Biochemist: An arginine stands on a strand of this site, next to a loop bearing an isoleucine and a threonine. The target is the PTS system N-acetylmuramic acid-specific EIIBC component from Gammaproteobacteria, possibly a single domain of it.

Its sequence is: MSKINQTDIDRLIELVGGRGNIATVSHCITRLRFVLNQPANARPKEIEQLPMVKGCFTNAGQFQVVIGTNVGDYYQALIASTGQAQVDKEQVKKPPGRI

The starting minibinder, of 94 residues, is: SAIRAIEALRSRFITTARKHRFDKAKSARTVALLNNMIAATRSGDDRAFRQNFREAFGVAVELHINKGLAEELRQQVDMFEEVYREFEIHVANN

Structure prediction before any mutation:
């Protein structure tokens, strides 16, 4: 069970340039994916110092933060804090009828 | 297939580890964990796969960070996620 520290969420929001800088947020299996209005406002070295962050990089026009397989918990805390709408995930769909 | 994806990840990791002289013990640990994921896939042991995935991912990321390998790290993360996606497909089909 992951523990979500709200202070860490608030710091992450600040370090990506604040709530107003986040156009959308989504997540993959291990990463948060941010579309930022002003990507230059992100502070990647400081983001990497957060305890849940393993690394970050920009790819395909998105600022991406590597968390690990508990990323979904951080995503939910993030959308609750920012009021962002949930965006479809890039995940493998489970087959119907599984018992 | 999940096994082919794990094998591709393992091969890429070994190449990167050799080229950049990753810590020998941690590299061997990562390879062992990837091999355990293959075994877990064959046996249908979902818990074992996920446990080994988490540890392999953590050690591999640490090794890349310690060498300052940003682009190689992105590539390895992409491959780990492909492996996970292939495993979910494997579970769904079996």
């Amino acid at each position: 069970m992951s523990k979500i520290n709200q202070t860490d969420i608030d710091r992450l929001i600040e370090l990506v340039g604040g709530r107003g800088n986040i156009a959308t947020v989504s997540h993959c299996i291990t990463r948060l994916r941010f579309v930022l209005n002003q990507p230059a406002n992100a502070r990647p070295k400081e983001i990497e110092q957060l305890p849940m962050v393993k690394g970050c990089f920009t790819n395909a026009g998105q600022f991406q933060v590597v968390i690990g397989t508990n990323v979904g918990d951080y995503y939910q805390a993030l959308i609750a804090s920012t009021g962002q709408a949930q965006v479809d995930k890039e995940q493998v769909k489970k087959p119907p009828g599984r018992i | 297939s999940a096994i082919r994806a794990i094998e591709a990840l393992r091969s890429r990791f070994i190449t990167t580890a050799r080229k950049h002289r990753f810590d020998k013990a941690k590299s061997a640990r990562t390879v062992a964990l990837l091999n355990n994921m293959i075994a877990a896939t064959r046996s249908g042991d979902d818990r074992a796969f996920r446990q080994n995935f988490r540890e392999a991912f953590g050690v591999a990321v640490e090794l890349h960070i310690n060498k300052g390998l940003a682009e190689e790290l992105r590539q390895q993360v992409d491959m780990f996620e492909e492996v996970y996606r292939e495993f979910e497909i494997h579970v769904a089909n079996n």

How are its variants compared?

Structural biologist: Structures and outcomes alike are computed, with every effect on binding judged from a predicted complex and none measured. The binder meets the target through its third and fourth helices. Each round alters the best design so far, called the reference, and only a variant that ranks better replaces it.

Biochemist: What does Glu88Leu do?

Structural biologist: Binder Glu88, on the fourth helix, only grazes target Lys94. The variant ranks about level with the start. Leucine finds no lasting contact, which suggests a peripheral position.

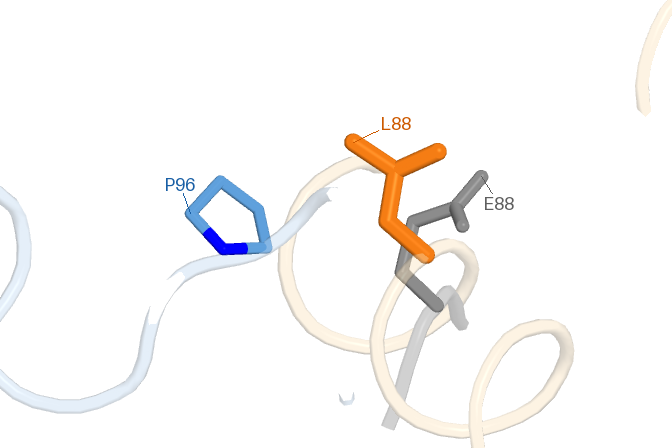
Glu88Leu near target Pro96, with the old binder laid onto the new pose, the old side chain gray, the new one orange and the target's residues blue. The close-ups each come from a single predicted structure, whose polar contacts are dashed; the description keeps to bonds found in a majority of the models.

Biochemist: And Arg54Glu?

Structural biologist: This third-helix arginine lightly touches target Thr69. The variant is predicted to bind better and becomes the reference. Glutamate touches Thr69 just as lightly, so contacts don't explain the gain, though a negative charge may suit a site containing target Lys54.

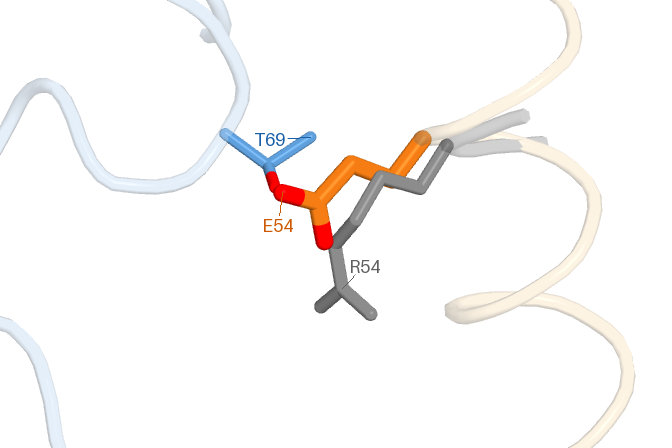
Arg54Glu beside target Thr69.

Biochemist: What about Tyr84Ser?

Structural biologist: Tyr84, on the binder's fourth helix, rests against target Ile29 and Thr69. Serine ranks far worse, and the binder can no longer be placed reliably. It is probably too small to cover those loop residues as the ring does.

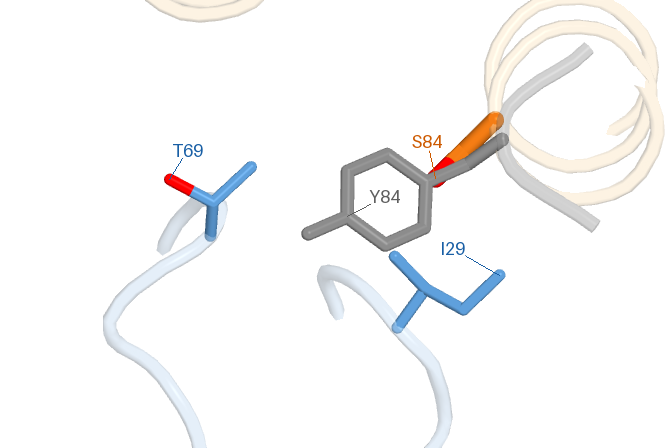
Tyr84Ser with target Ile29 and Thr69.

Biochemist: How does Glu81Trp fare?

Structural biologist: Binder Glu81, on the same helix, lies against target Ile29 and Thr30, hydrogen bonds to the backbone and side chain of Thr30, and forms a salt bridge with target Arg31. Tryptophan is predicted to destabilize the complex greatly. No dependable arrangement emerges, plausibly because a bulky neutral ring cannot replace the carboxylate's polar contacts.

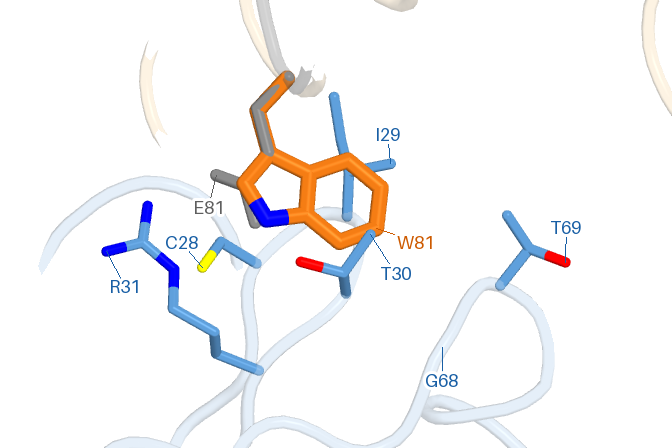
Glu81Trp laid onto the earlier pose, with target Ile29, Thr30 and Arg31.

Biochemist: What happens with Tyr84Arg?

Structural biologist: This again replaces the ring lying on target Ile29 and Thr69. The variant ranks far worse, and its placement is uncertain. Since neither a short polar nor a long charged side chain serves, the aromatic surface seems to matter.

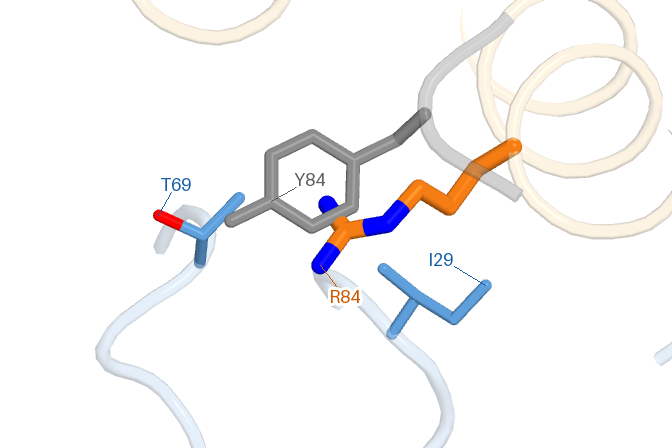
Tyr84Arg with target Ile29 and Thr69.

Biochemist: And the pair Asp78Asn/Arg85Lys?

Structural biologist: On the binder's fourth helix, Asp78 forms a salt bridge with target Arg31, while Arg85 skims target Ile29. Predicted binding is essentially unchanged, so neither is kept. Asn78 only brushes Arg31, and Lys85 settles against Ile29. Either that salt bridge is dispensable or the changes offset each other.

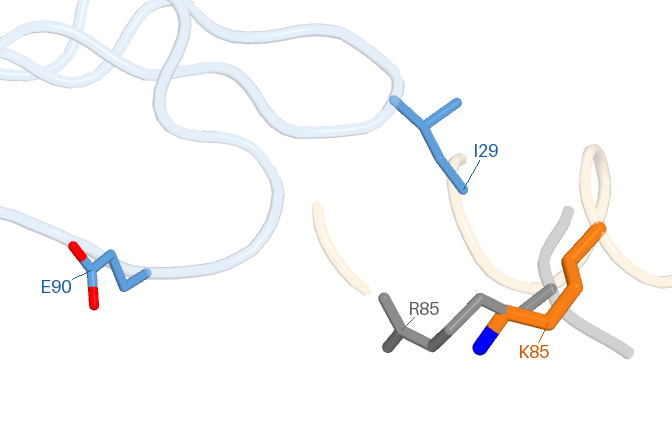
Arg85Lys with target Ile29 and Glu90.

Biochemist: What of Phe57Gln/Glu81Met?

Structural biologist: The binder's Phe57, on the third helix, contacts target Thr30, Lys54, Val66 and Gly68, while Glu81 bonds to target Thr30 and Arg31. The pair ranks far worse, with no trustworthy docking. A hydrophobic ring and a carboxylate disappear together, so either could be responsible.

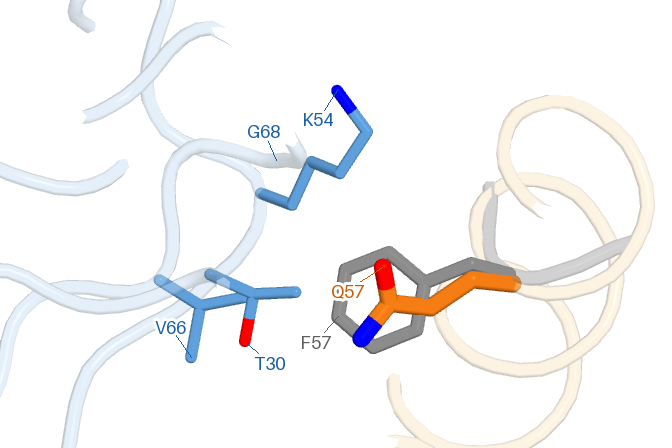
Phe57Gln laid onto the earlier pose, with target Thr30, Lys54, Val66 and Gly68.

Biochemist: How about His64Phe?

Structural biologist: His64, on the binder's third helix, has no persistent target partner. The variant ranks about the same. Phenylalanine finds none either, so the added hydrophobic surface probably lies out of reach.

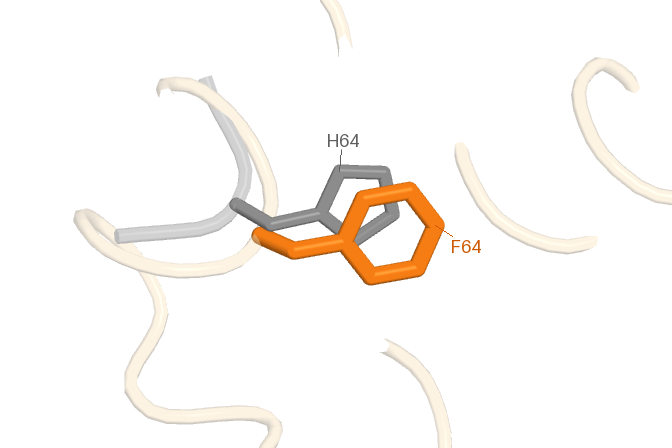
His64Phe, with no target residue close enough to draw.

Biochemist: What does Glu81Asn do?

Structural biologist: It replaces the glutamate engaging target Ile29, Thr30 and Arg31. The variant is predicted to bind far worse and has no convincing pose. Asparagine is shorter and uncharged, and this particular reference apparently depends on glutamate's reach or charge.

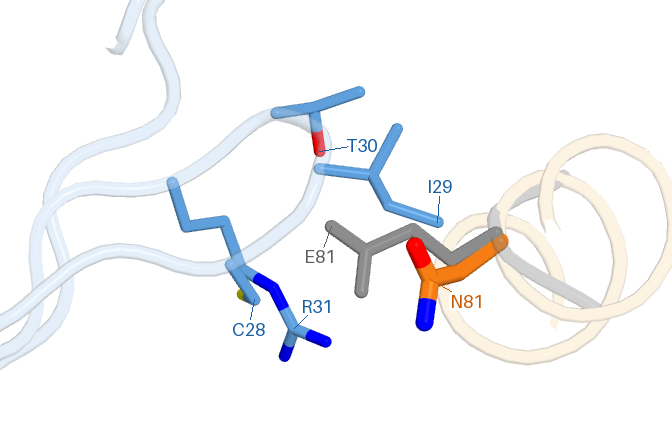
Glu81Asn laid onto the earlier pose, with target Cys28, Ile29, Thr30 and Arg31.

Biochemist: And Phe57Leu/Glu81Tyr?

Structural biologist: Binder Phe57 covers the patch around target Val66, and Glu81 holds target Thr30 and Arg31. Together the substitutions are predicted to destabilize the complex severely, leaving its geometry unresolved. Losing the glutamate could be enough, given the earlier rounds, but leucine's effect cannot be separated.

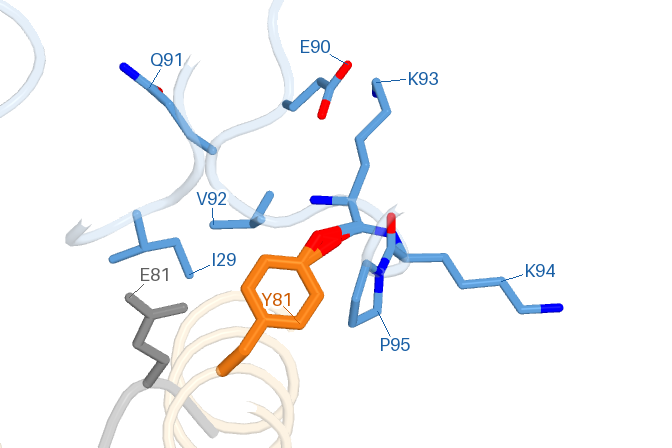
Glu81Tyr with target Ile29 and the stretch from Glu90 to Pro95.

Biochemist: What happens with Arg74Asp?

Structural biologist: Arg74, on the binder's fourth helix, leans on the target's own Phe57 and Asn59, both strand residues. Aspartate ranks far better and joins the reference. It keeps those contacts, adds a salt bridge with target Arg31, and hydrogen bonds to target Asn59 and Gln64. Binder Ala70 now meets target Phe57, although binder Phe53 leaves target Thr69. The gain likely comes from replacing a positive charge near Arg31 with a compact, negative hydrogen bond acceptor.

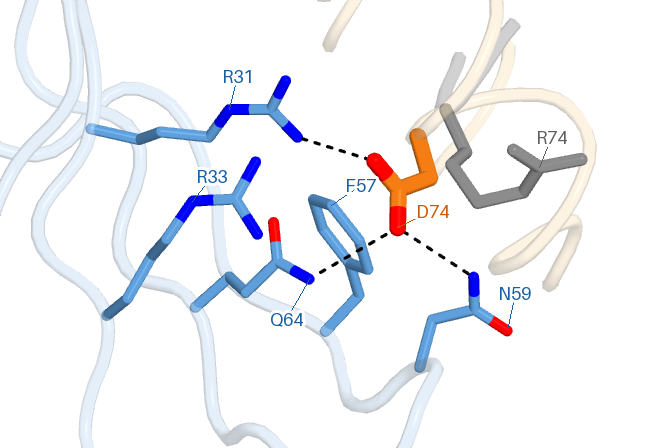
Arg74Asp among target Arg31, Arg33, Phe57, Asn59 and Gln64.

Biochemist: How does Ala70Lys fare?

Structural biologist: This fourth-helix alanine sits against target Phe57. With lysine, the design is predicted to bind far worse. Lys70 makes no sustained contact, and binder Asp74 loses its hydrogen bond to target Gln64, though binder Phe53 regains target Thr69. A long side chain may keep this end of the helix from seating closely.

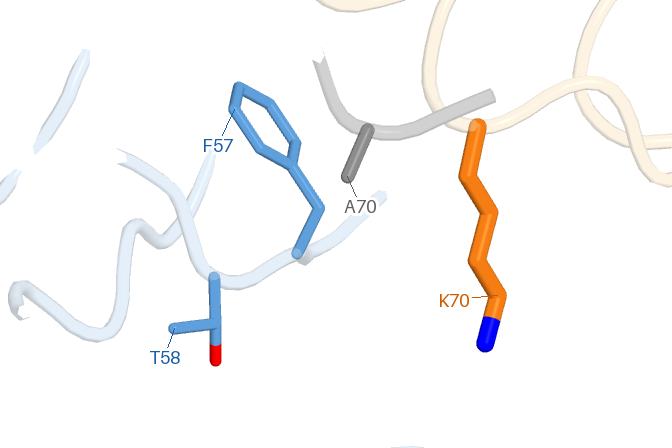
Ala70Lys beside target Phe57 and Thr58.

Biochemist: And Ala70His/Glu71Tyr?

Structural biologist: Binder Ala70 touches target Phe57, and its neighbour Glu71 just reaches target Asn59. The pair ranks worse. Histidine still contacts the ring, but tyrosine has no steady partner. Again the bond from binder Asp74 to target Gln64 goes, and binder Phe53 returns to target Thr69. Crowding at position 70 would fit, though neither substitution is isolated.

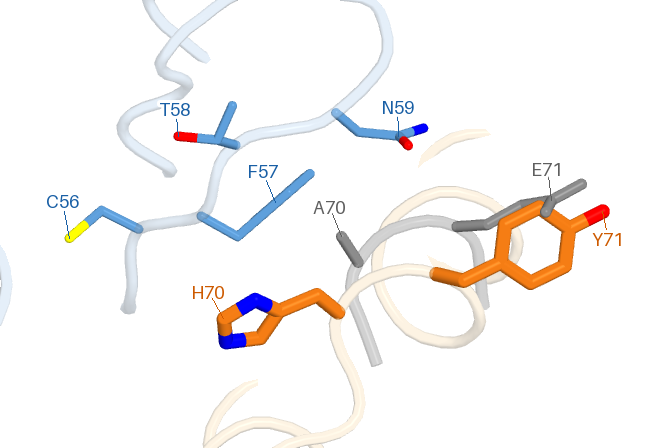
Ala70His/Glu71Tyr with target Cys56, Phe57, Thr58 and Asn59.

Biochemist: What about Phe57Leu/Arg85Lys?

Structural biologist: Binder Phe57 lies on target Thr30, Lys54 and Val66, and Arg85 on target Ile29. The pair is predicted to stabilize the complex greatly, and both are carried forward. Leucine keeps the ring's partners, while Lys85 has no lasting contact. Binder Phe53 gains target Thr30 and Thr69, and binder Glu54 hydrogen bonds to the Thr69 backbone, although binder Val61 leaves target Lys54. The smaller leucine may let the third helix settle more snugly, but the credit belongs to the pair.

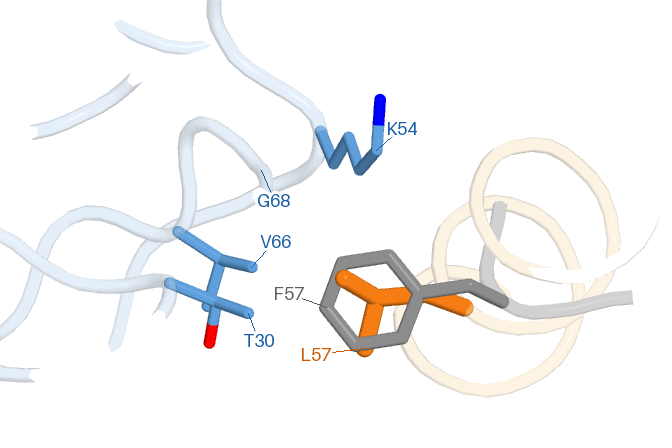
Phe57Leu with target Thr30, Lys54, Val66 and Gly68.

Biochemist: What does Glu54Trp do?

Structural biologist: Binder Glu54 now forms a salt bridge with target Lys54 and hydrogen bonds to the backbone and side chain of target Thr69. Tryptophan ranks far worse. It lies against target Thr30, Gly68 and Thr69, while binder Phe53 loses both threonines, and target Lys54 trades binder Leu57 for Val61. The new packing apparently cannot repay the lost polar bonds and disturbed neighbours.

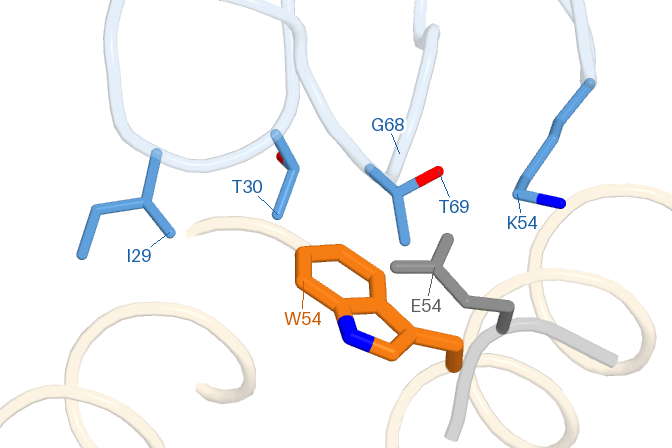
Glu54Trp with target Thr30, Lys54, Gly68 and Thr69.

Biochemist: And Glu82Lys?

Structural biologist: Glu82, on the binder's fourth helix, makes no regular contact with the target. The ranking hardly moves. Lysine makes none either, so charge here seems to matter little.

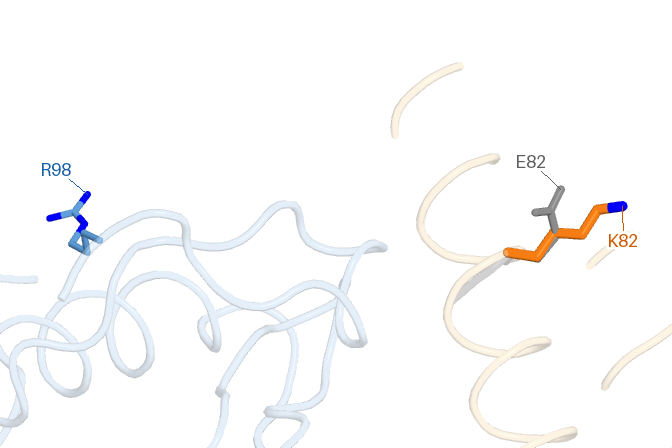
Glu82Lys with target Arg98.

Biochemist: How does Glu81Asn fare on the present reference?

Structural biologist: Binder Glu81 now contacts target Cys28 as well as Ile29, and retains its bonds to target Thr30 and Arg31. This time asparagine is predicted to bind about equally well, and the reference stands. It touches Ile29 and hydrogen bonds to Thr30, while binder Asp78 gains a salt bridge with target Arg33. Contacts acquired since the earlier attempt, including binder Asp74's bridge to Arg31, may make the glutamate less critical.

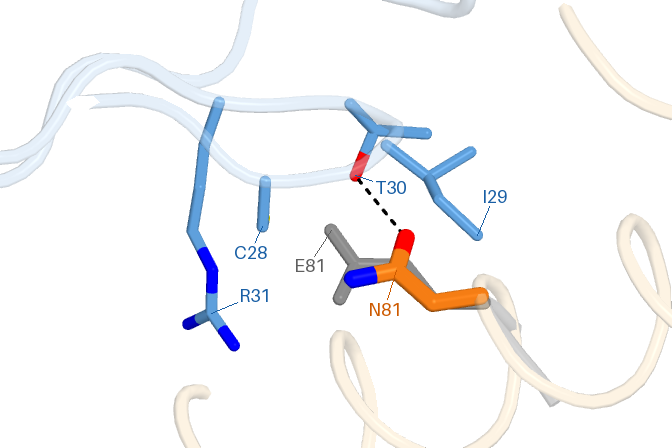
Glu81Asn with target Cys28, Ile29, Thr30 and Arg31.

Biochemist: What happens with Leu73Ala/Glu81Leu?

Structural biologist: Leu73, on the binder's fourth helix, presses on target Phe57, while Glu81 engages target Cys28 through Arg31. The variant ranks far worse. Ala73 loses contact and the binder shifts, putting Leu81 against target Lys54, Gly55 and Val66. Binder Phe53, Glu54 and Ile65 lose their respective holds on target Thr30, the Thr69 backbone and Gly55. Removing hydrophobic and polar anchors together probably lets the binder slide.

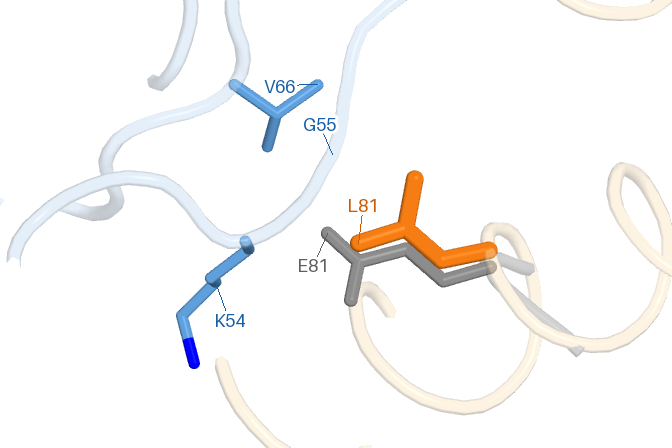
Glu81Leu with target Lys54, Gly55 and Val66, the old binder laid onto the new pose.

Biochemist: And Glu71Asp/Leu73Gln?

Structural biologist: Binder Glu71 grazes target Asn59, and Leu73 rests on target Phe57. The pair is predicted to destabilize the complex greatly. Both new residues keep those contacts, but binder Ala70 leaves target Phe57 and binder Asp74 loses its bond to target Gln64. Polar glutamine may suit the ring less well than leucine, though the aspartate could contribute.

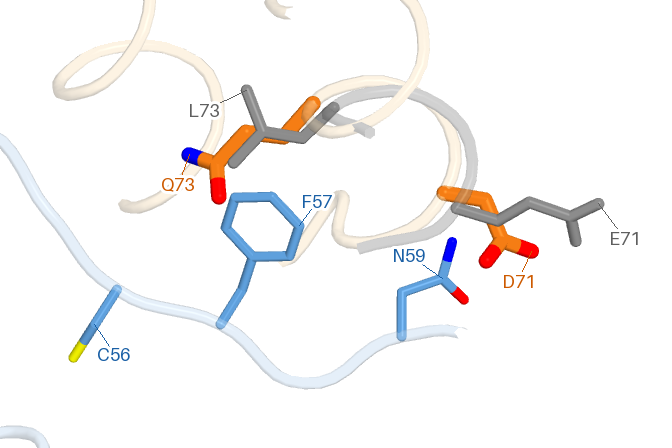
Glu71Asp/Leu73Gln with target Cys56, Phe57 and Asn59.

Biochemist: Which design ranks best overall?

Structural biologist: The one carrying Arg54Glu/Phe57Leu/Arg74Asp/Arg85Lys. It ranks far better than the start, and its interface is confidently predicted.

Its sequence is: SAIRAIEALRSRFITTARKHRFDKAKSARTVALLNNMIAATRSGDDRAFRQNFEEALGVAVELHINKGLAEELDQQVDMFEEVYKEFEIHVANN

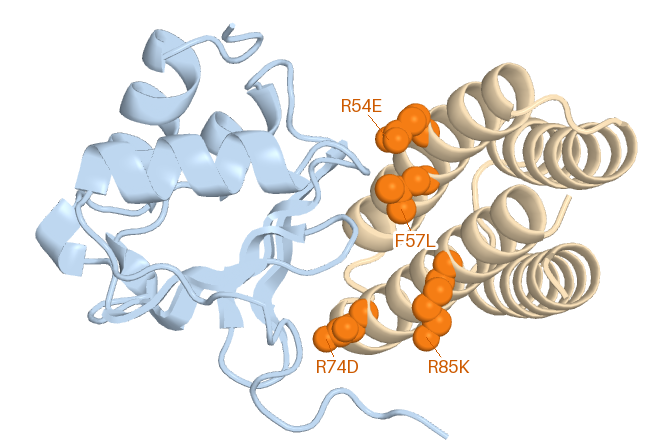
The whole final complex, with the target pale blue, the binder pale orange and the side chains that differ from the start as orange spheres.

Biochemist: So what does this target want from a binder?

Structural biologist: The predictions favor carboxylates that meet a positive charge and accept hydrogen bonds too. Binder Asp74 joins target Arg31, Asn59 and Gln64, binder Glu81 joins target Arg31 and Thr30, and binder Glu54 joins target Lys54 and Thr69. Asparagine is tolerated at binder position 81 only in the later, better ranked setting, while Asp78 seems less demanding.

Around these, they favor closely fitted hydrophobic side chains: an aromatic Tyr84 over target Ile29 and Thr69, and a small Ala70 with a nonpolar Leu73 against target Phe57. Along the binder's third helix, Phe53, Leu57, Val61 and Ile65 cover the surface from target Thr69 across Val66 to Cys56, with Leu57 favored in the company of Lys85.

They argue against tryptophan at binder positions 54 and 81, serine or arginine at 84, arginine at 74 and lysine at 70. The substitutions at binder positions 64, 82 and 88, which scarcely reach the target, leave predicted binding much as it is.